# Minibinder design review: DUF488 domain-containing protein

The target is a DUF488 domain-containing protein from a marine sediment metagenome.

Target sequence: MILEGYFAKINDYTEDELKLCVASSYPFFVKKGRMTHFPSLAPSEELLRGYKAGEVTWEQYTDKFTDEMRRWMSKQSLKWLKQRDKVGDMIRLLCYERADDRKCHRFLLLDILNSMEDE

Starting binder sequence: QDDFDEYDMENFIYFMKHMPENLEELLELFREEGPGKKRVKIIKIFLDIYNYFYNQFKEVLEA

Co-folded model of the target and the binder:
Amino acid sequence: MILEGYFAKINDYTEDELKLCVASSYPFFVKKGRMTHFPSLAPSEELLRGYKAGEVTWEQYTDKFTDEMRRWMSKQSLKWLKQRDKVGDMIRLLCYERADDRKCHRFLLLDILNSMEDE
Amino acid sequence: QDDFDEYDMENFIYFMKHMPENLEELLELFREEGPGKKRVKIIKIFLDIYNYFYNQFKEVLEA
């Protein structure tokens, strides 16, 4: 099962899961070892900056982020996650944003995983 | 060419180089949290990362 969360809630999540940092940088306030860093699942700095500056809409960000996830390292990371989901492994994707409006790439990663076919 | 480029190579090398350090940090964290917090399943998932990415990279080398 692939779950989502954010760094500020890391102490509230179950201990029976592997936690992944899907941000470009590991948060200084989370002890090393609590998460495994997967920077290939983070948006590029340019894309994130453009979104936060209002230069791209959420819809444009979604399309561009999905294209970024087609790079080999990102694609392999997603395929690995899909296999872990299929066998019932518990993995949580964590980033900085609380994203009460769900406008965060961690939810896009879940959408991508749900749309992938088992090959 | 679009499947694997220098960006992917750099990311792969970064990822594989830092995984041993991350494992040491994970094990130290489990020791500090106490004996009742065994995470054998988590360690098995973590080690599967190595096997998976090695096998995918091996296919790129056209061996």

None of these binders has been made or assayed, so all structures and effects on binding are computed predictions.

## The face around target W72 and W80

The starting design serves as the template, the best design so far, against which each candidate is compared. The first substitution is Y52I, in binder helix 2, where the tyrosine lies against target Q76 and W80. The result is a large predicted loss. The candidate cannot be placed reliably on the target, so there are no new contacts to inspect. A short, branched side chain probably cannot replace the broad surface of an aromatic ring here.

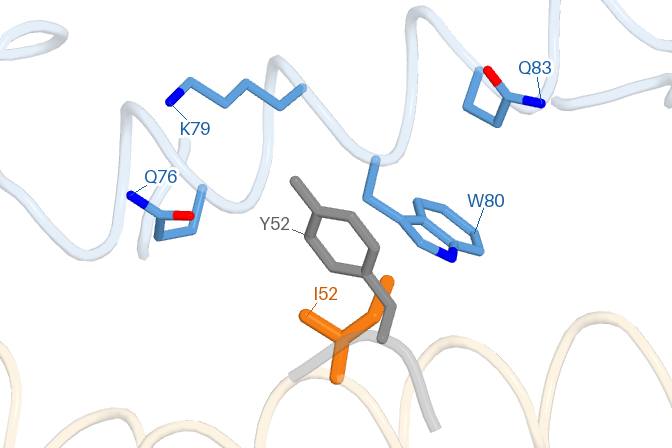
Y52I, with the old side chain in gray, the new one in orange, and target Q76, K79, W80 and Q83 in blue. The close-ups each come from a single predicted structure, whose polar contacts are dashed; the description keeps to bonds found in a majority of the models.

Y7R alters a tyrosine in binder helix 1 that rests on target R71. Predicted binding is essentially unchanged. The new arginine brings a like charge close to R71, while binder D8 gains a salt bridge to that residue and loses its hydrogen bond to the target M73 backbone. These shifts may offset one another, and the tyrosine appears dispensable.

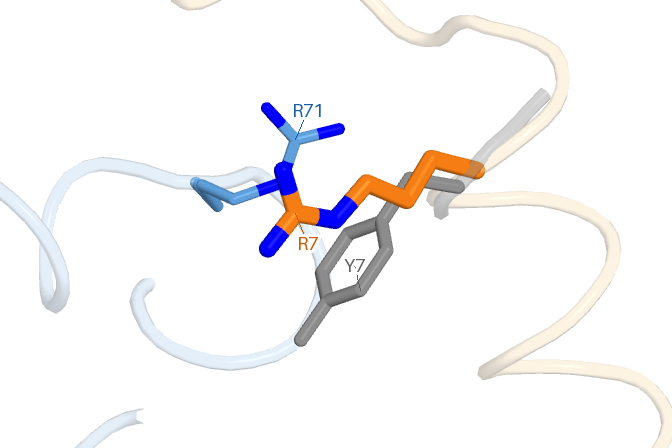
Y7R beside target R71.

The next candidate combines K37S and F57W. Binder K37, in the loop between the helices, forms a salt bridge with target E15, and binder F57 only grazes target W72. The pair is predicted to destabilize the complex greatly. No dependable binding arrangement emerges. Either the missing charge pair or the bulkier ring could be responsible.

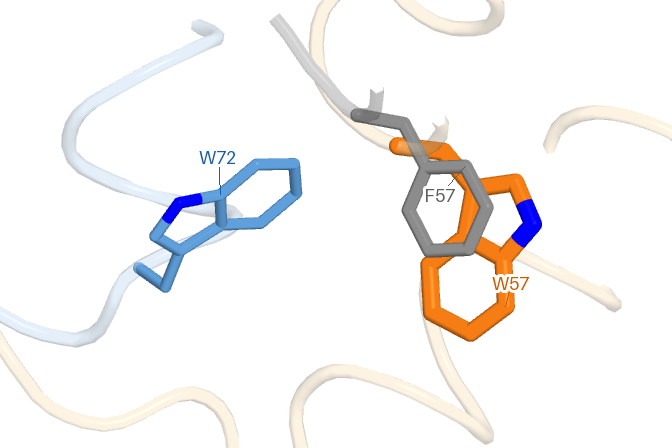
F57W beside target W72.

I49W and Q56L both fall in binder helix 2, where I49 contacts target F38 and W80, and Q56 contacts target W72 and Q76. This candidate ranks far lower. Both new residues keep the same partners, but binder F53 loses target F38 and binder F12 loses target M73. Tryptophan may crowd the space at 49 and push neighboring groups away, though the leucine's share is unknown.

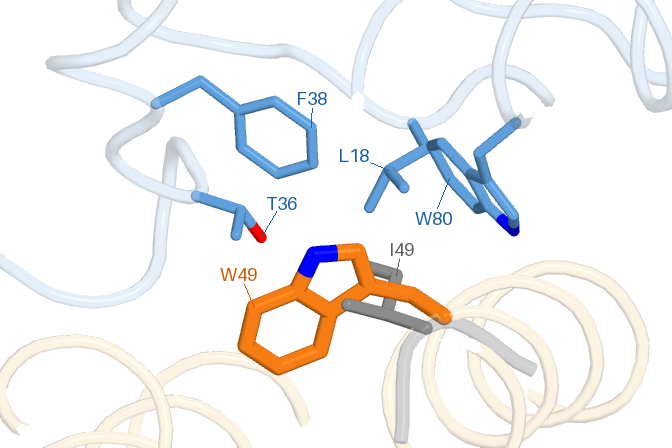
I49W among target L18, T36, F38 and W80.

## The target's K31–R34 and E15–L18 stretches

L29V shortens a leucine in binder helix 1 that leans on target K31 and R34. It brings a predicted gain. Valine keeps both partners and adds target G33, suggesting that a compact hydrophobic group fits this loop more closely. Elsewhere, binder D8 trades its hydrogen bond to the target M73 backbone for a salt bridge with target R71, and binder Y14 leaves target P39. The template now includes V29.

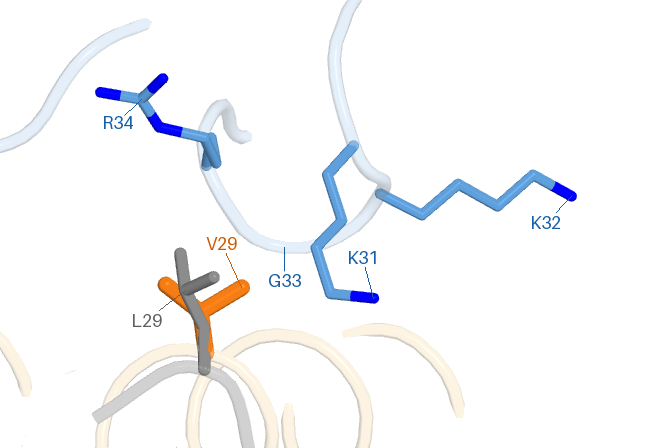
L29V against target K31, K32, G33 and R34.

I42H and F53H replace two hydrophobic residues of binder helix 2. I42 sits against target D16 and E17, and F53 among target F38, M73, Q76 and S77. Predicted binding is weaker. Binder H42 retains only E17. Binder H53 hydrogen-bonds to S77 and reaches target W80, but gives up F38. The new polar bond probably does not repay the lost nonpolar packing, although the cost cannot be divided between the sites.

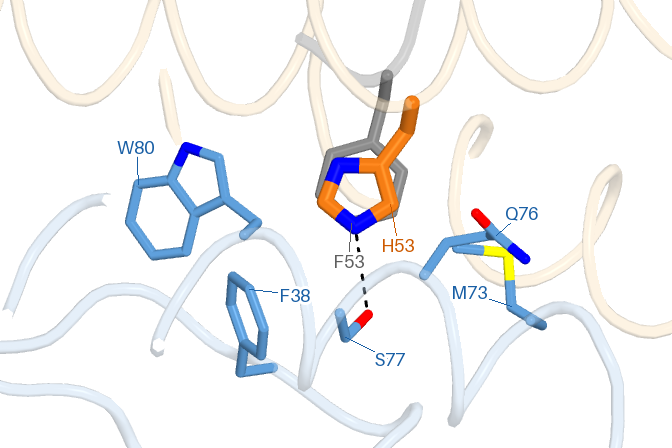
F53H among target F38, M73, Q76, S77 and W80.

Another candidate pairs F12M with I42E. Binder F12, in helix 1, covers target W72 and M73, while binder I42 again starts against target D16 and E17. The combination is predicted to bind much worse. Methionine preserves both of its contacts, whereas glutamate makes no lasting contact, and binder V29 slips off target K31 and G33. Repulsion between the glutamate and the acidic target loop is a likely cause, but F12M is not tested alone.

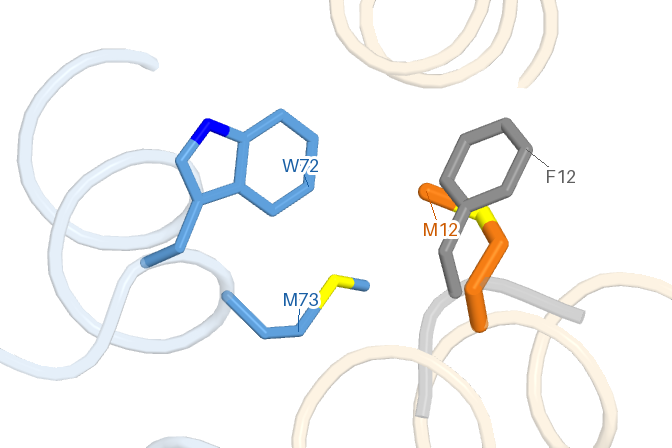
F12M beside target W72 and M73.

E25K and V29A change binder helix 1 where E25 touches target K32 and V29 touches target K31, G33 and R34. The candidate ranks lower. The lysine contacts K32 and G33, but the alanine no longer holds the loop, and binder E32 loses its salt bridge to K31. Alanine may be too short, making valine the best fit of the three sizes tried. Adding positive charge beside a basic loop could also contribute.

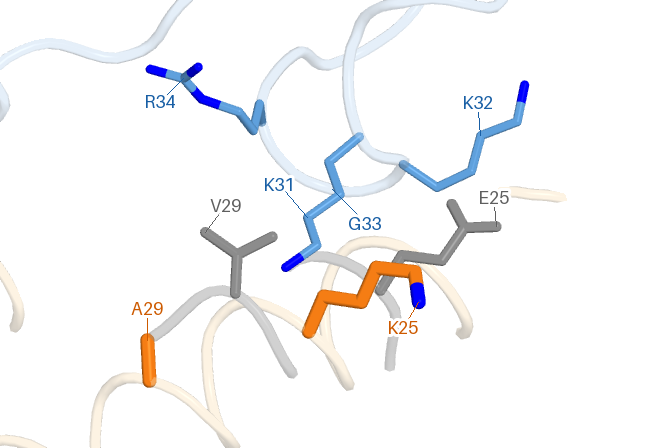
E25K and V29A facing target K31, K32, G33 and R34.

F15P and E25L also lie in binder helix 1, with F15 against target F38 and M73, and E25 against target K32. A large predicted loss follows, and the binder's position on the target becomes uncertain. Proline is the likelier culprit, since it removes an aromatic contact and lacks the backbone NH needed for helical hydrogen bonding. The leucine's own effect is unresolved.

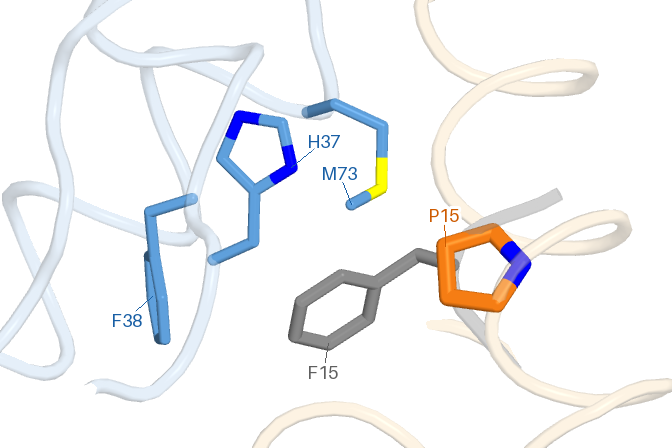
F15P, with the variant laid onto the earlier design's pose, near target H37, F38 and M73.

I42K, made alone, puts a positive charge where the binder's isoleucine meets target D16 and E17. Predicted binding is much weaker. The lysine forms no salt bridge with either acid and merely brushes target G33, while binder V29 loses target K31, G33 and R34. Together with the histidine and glutamate candidates, this suggests that position 42 needs nonpolar packing more than a complementary charge.

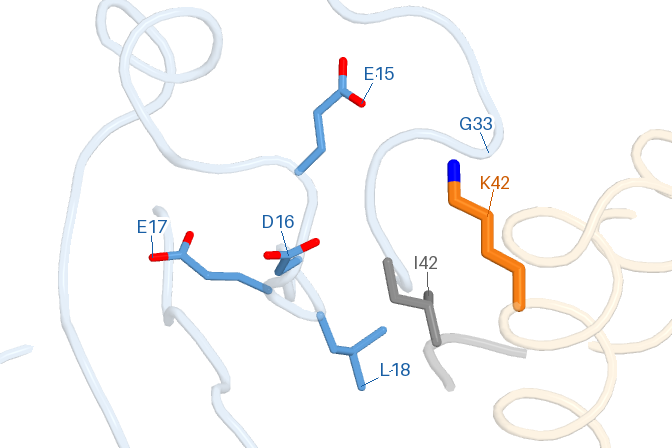
I42K near target E15, D16, E17, L18 and G33.

## The W80 patch and the interface edges

D48Q and Y52F sit a turn apart in binder helix 2. D48 hydrogen-bonds to target W80 and forms a salt bridge with target R84. In this template, Y52 contacts target Q76, K79, W80 and Q83. Together the substitutions are predicted to destabilize the complex. Phenylalanine keeps all of the tyrosine's partners, but glutamine only skims target W80, R84 and D89. Losing the aspartate's polar interactions is the more plausible explanation.

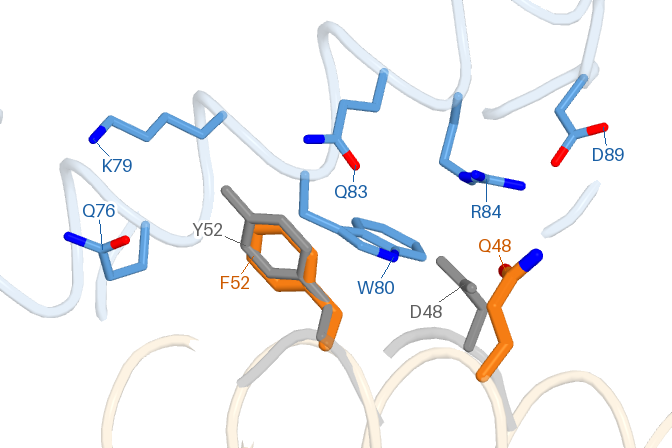
Y52F and D48Q beside target Q76, K79, W80, Q83, R84 and D89.

E32Y and E33H remove two acids from binder helix 1. E32 pairs with target K31, while E33 lies near the like charge of target E15. This candidate ranks far lower. Neither replacement keeps a steady hold on the target, and binder V29 also loses K31. Any relief of repulsion at 33 seems to be outweighed by a looser grip on the basic loop, though neither substitution is isolated.

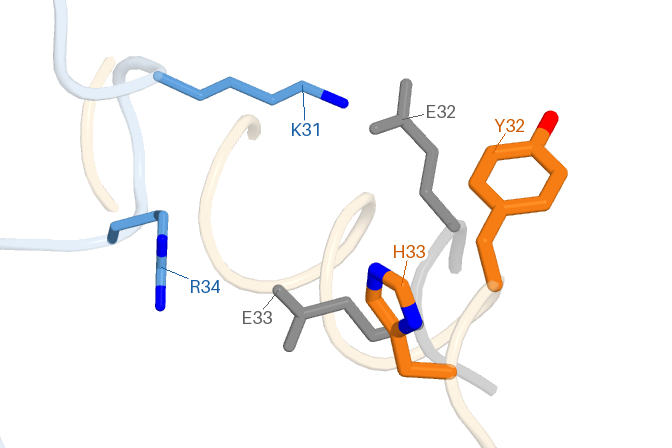
E32Y and E33H near target K31 and R34.

Y52F returns alongside I49A. Binder I49 touches target F38 and W80, and binder Y52 spans target Q76, K79, W80 and Q83. Predicted binding is stronger. Alanine retains only W80, the phenylalanine keeps the tyrosine's partners, and binder Y14 gains target P39 and a hydrogen bond to target H37. Less bulk at 49 may let the binder settle more comfortably, consistent with the predicted loss in the I49W candidate. Neither substitution can claim the gain alone, but the tyrosine's hydroxyl appears unnecessary. Both pass into the template.

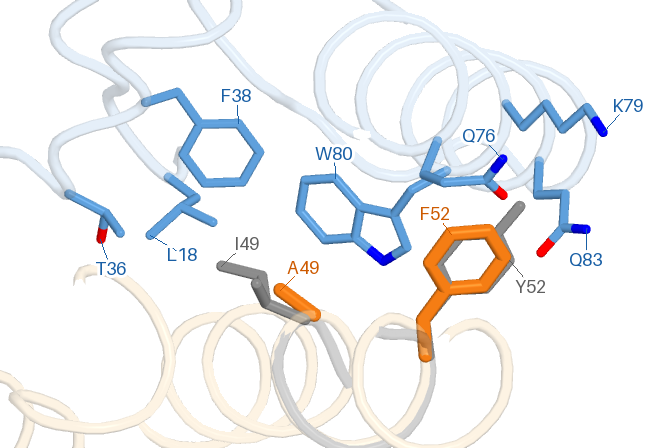
Y52F and I49A among target L18, T36, F38, Q76, K79, W80 and Q83.

D3H and F4M change the binder's N-terminal loop, where D3 lightly touches target W72 and F4 rests on it. The pair is predicted to stabilize the complex. The new residues meet W72 much as the old ones did, so their own contacts do not explain the result. However, binder Q1 gains a backbone-to-backbone hydrogen bond with target R70, and binder F12 picks up W72, which hints at a better-seated N-terminus. The template takes both substitutions.

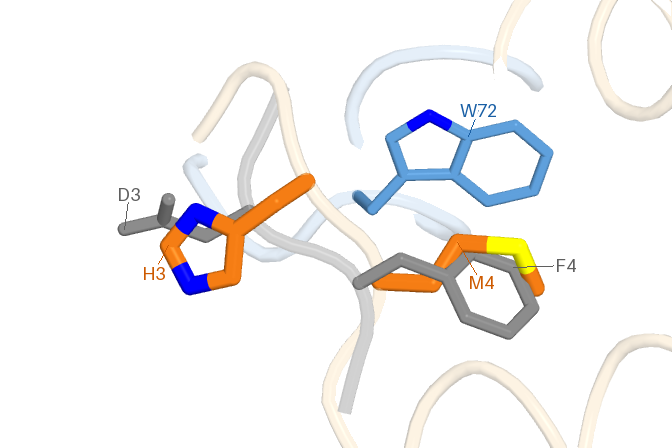
F4M and D3H beside target W72.

## Contacts from target L18 to Q76

I45L swaps isomers in binder helix 2, where the isoleucine nestles among target L18, W80, D89 and I91. The candidate is predicted to bind far worse. Leucine keeps L18 and D89 but loses W80 and I91, and binder I42 loses L18. A new salt bridge from binder K38 to target D16 does not compensate. Because the two side chains have the same size, this site probably selects for isoleucine's branching close to the backbone.

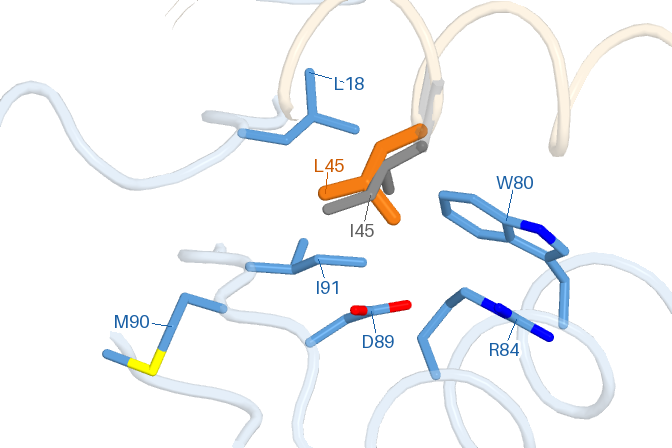
I45L among target L18, W80, R84, D89, M90 and I91.

N11M and Q56A affect one residue in each binder helix. N11 touches target M73, while Q56 contacts target W72 and Q76 and hydrogen-bonds to the latter. The candidate ranks about level with the template, which stays as it is. Methionine adds target P39, and alanine keeps both neighbors without the hydrogen bond. Either both positions are tolerant or opposing effects cancel.

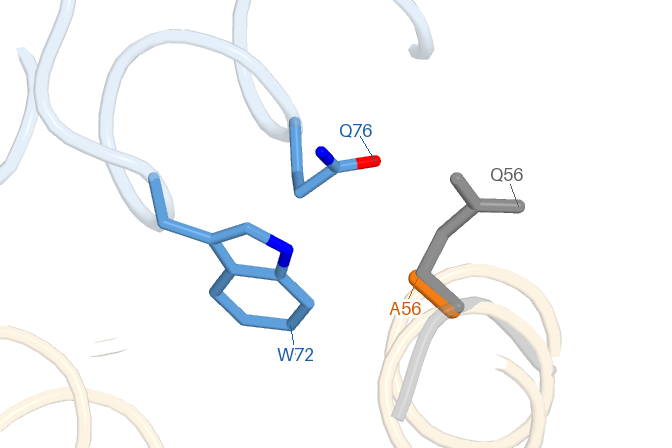
Q56A beside target W72 and Q76.

I42K is tried on the updated template, in which the binder's isoleucine contacts target D16, E17 and L18. The outcome is a predicted loss. Here lysine lies against E17 and L18 and hydrogen-bonds to the target E15 backbone, which may explain why the penalty is milder than before. It still forms no salt bridge, and binder V29 again loses target K31 and G33. Isoleucine may help position the binder against both target loops.

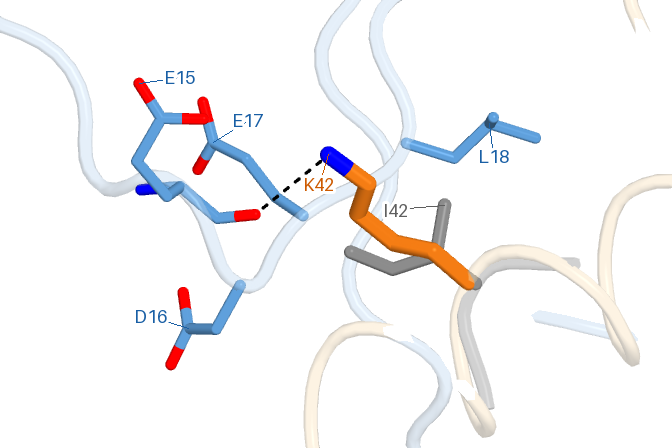
I42K beside target E15, D16, E17 and L18.

## The interface as a whole

The best design overall carries D3H, F4M, L29V, I49A and Y52F. It is predicted to bind far better than the starting design, and its interface is modelled with confidence.

Final binder sequence: QDHMDEYDMENFIYFMKHMPENLEELLEVFREEGPGKKRVKIIKIFLDAYNFFYNQFKEVLEA

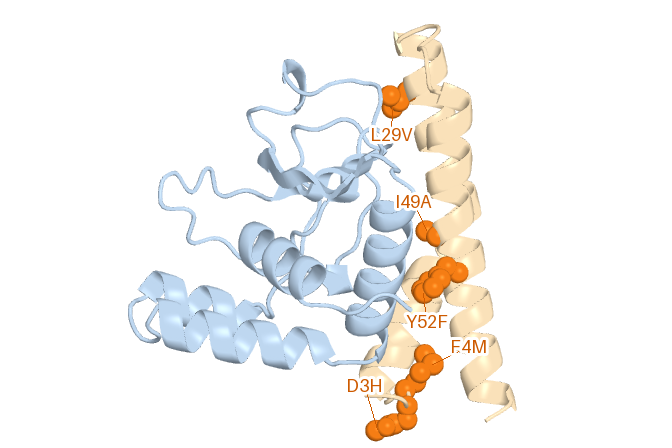
The whole final complex, with the target in pale blue, the binder in pale orange, and side chains that differ from the start as orange spheres.

The predictions favor a closely fitted hydrophobic face. Single substitutions give the clearest guidance: binder I42 against target D16–L18, binder I45 against target L18, W80 and I91, binder V29 against the target K31–R34 loop, and an aromatic ring at binder 52 over target Q76 and W80. Paired substitutions suggest, less firmly, a small residue at binder 49, histidine and methionine at 3 and 4, and keeping binder F12, F15 and F53 around target M73.

Around this face, the predictions favor retaining the salt bridges from binder D48 to target R84 and from binder E32 to target K31, although both are probed only in pairs. Binder positions 7, 11 and 56 look the most open to change. The computed results argue against polar or charged residues at binder 42, leucine at 45 and isoleucine at 52, and more tentatively against alanine at 29, a bulky ring at 49 and proline within helix 1.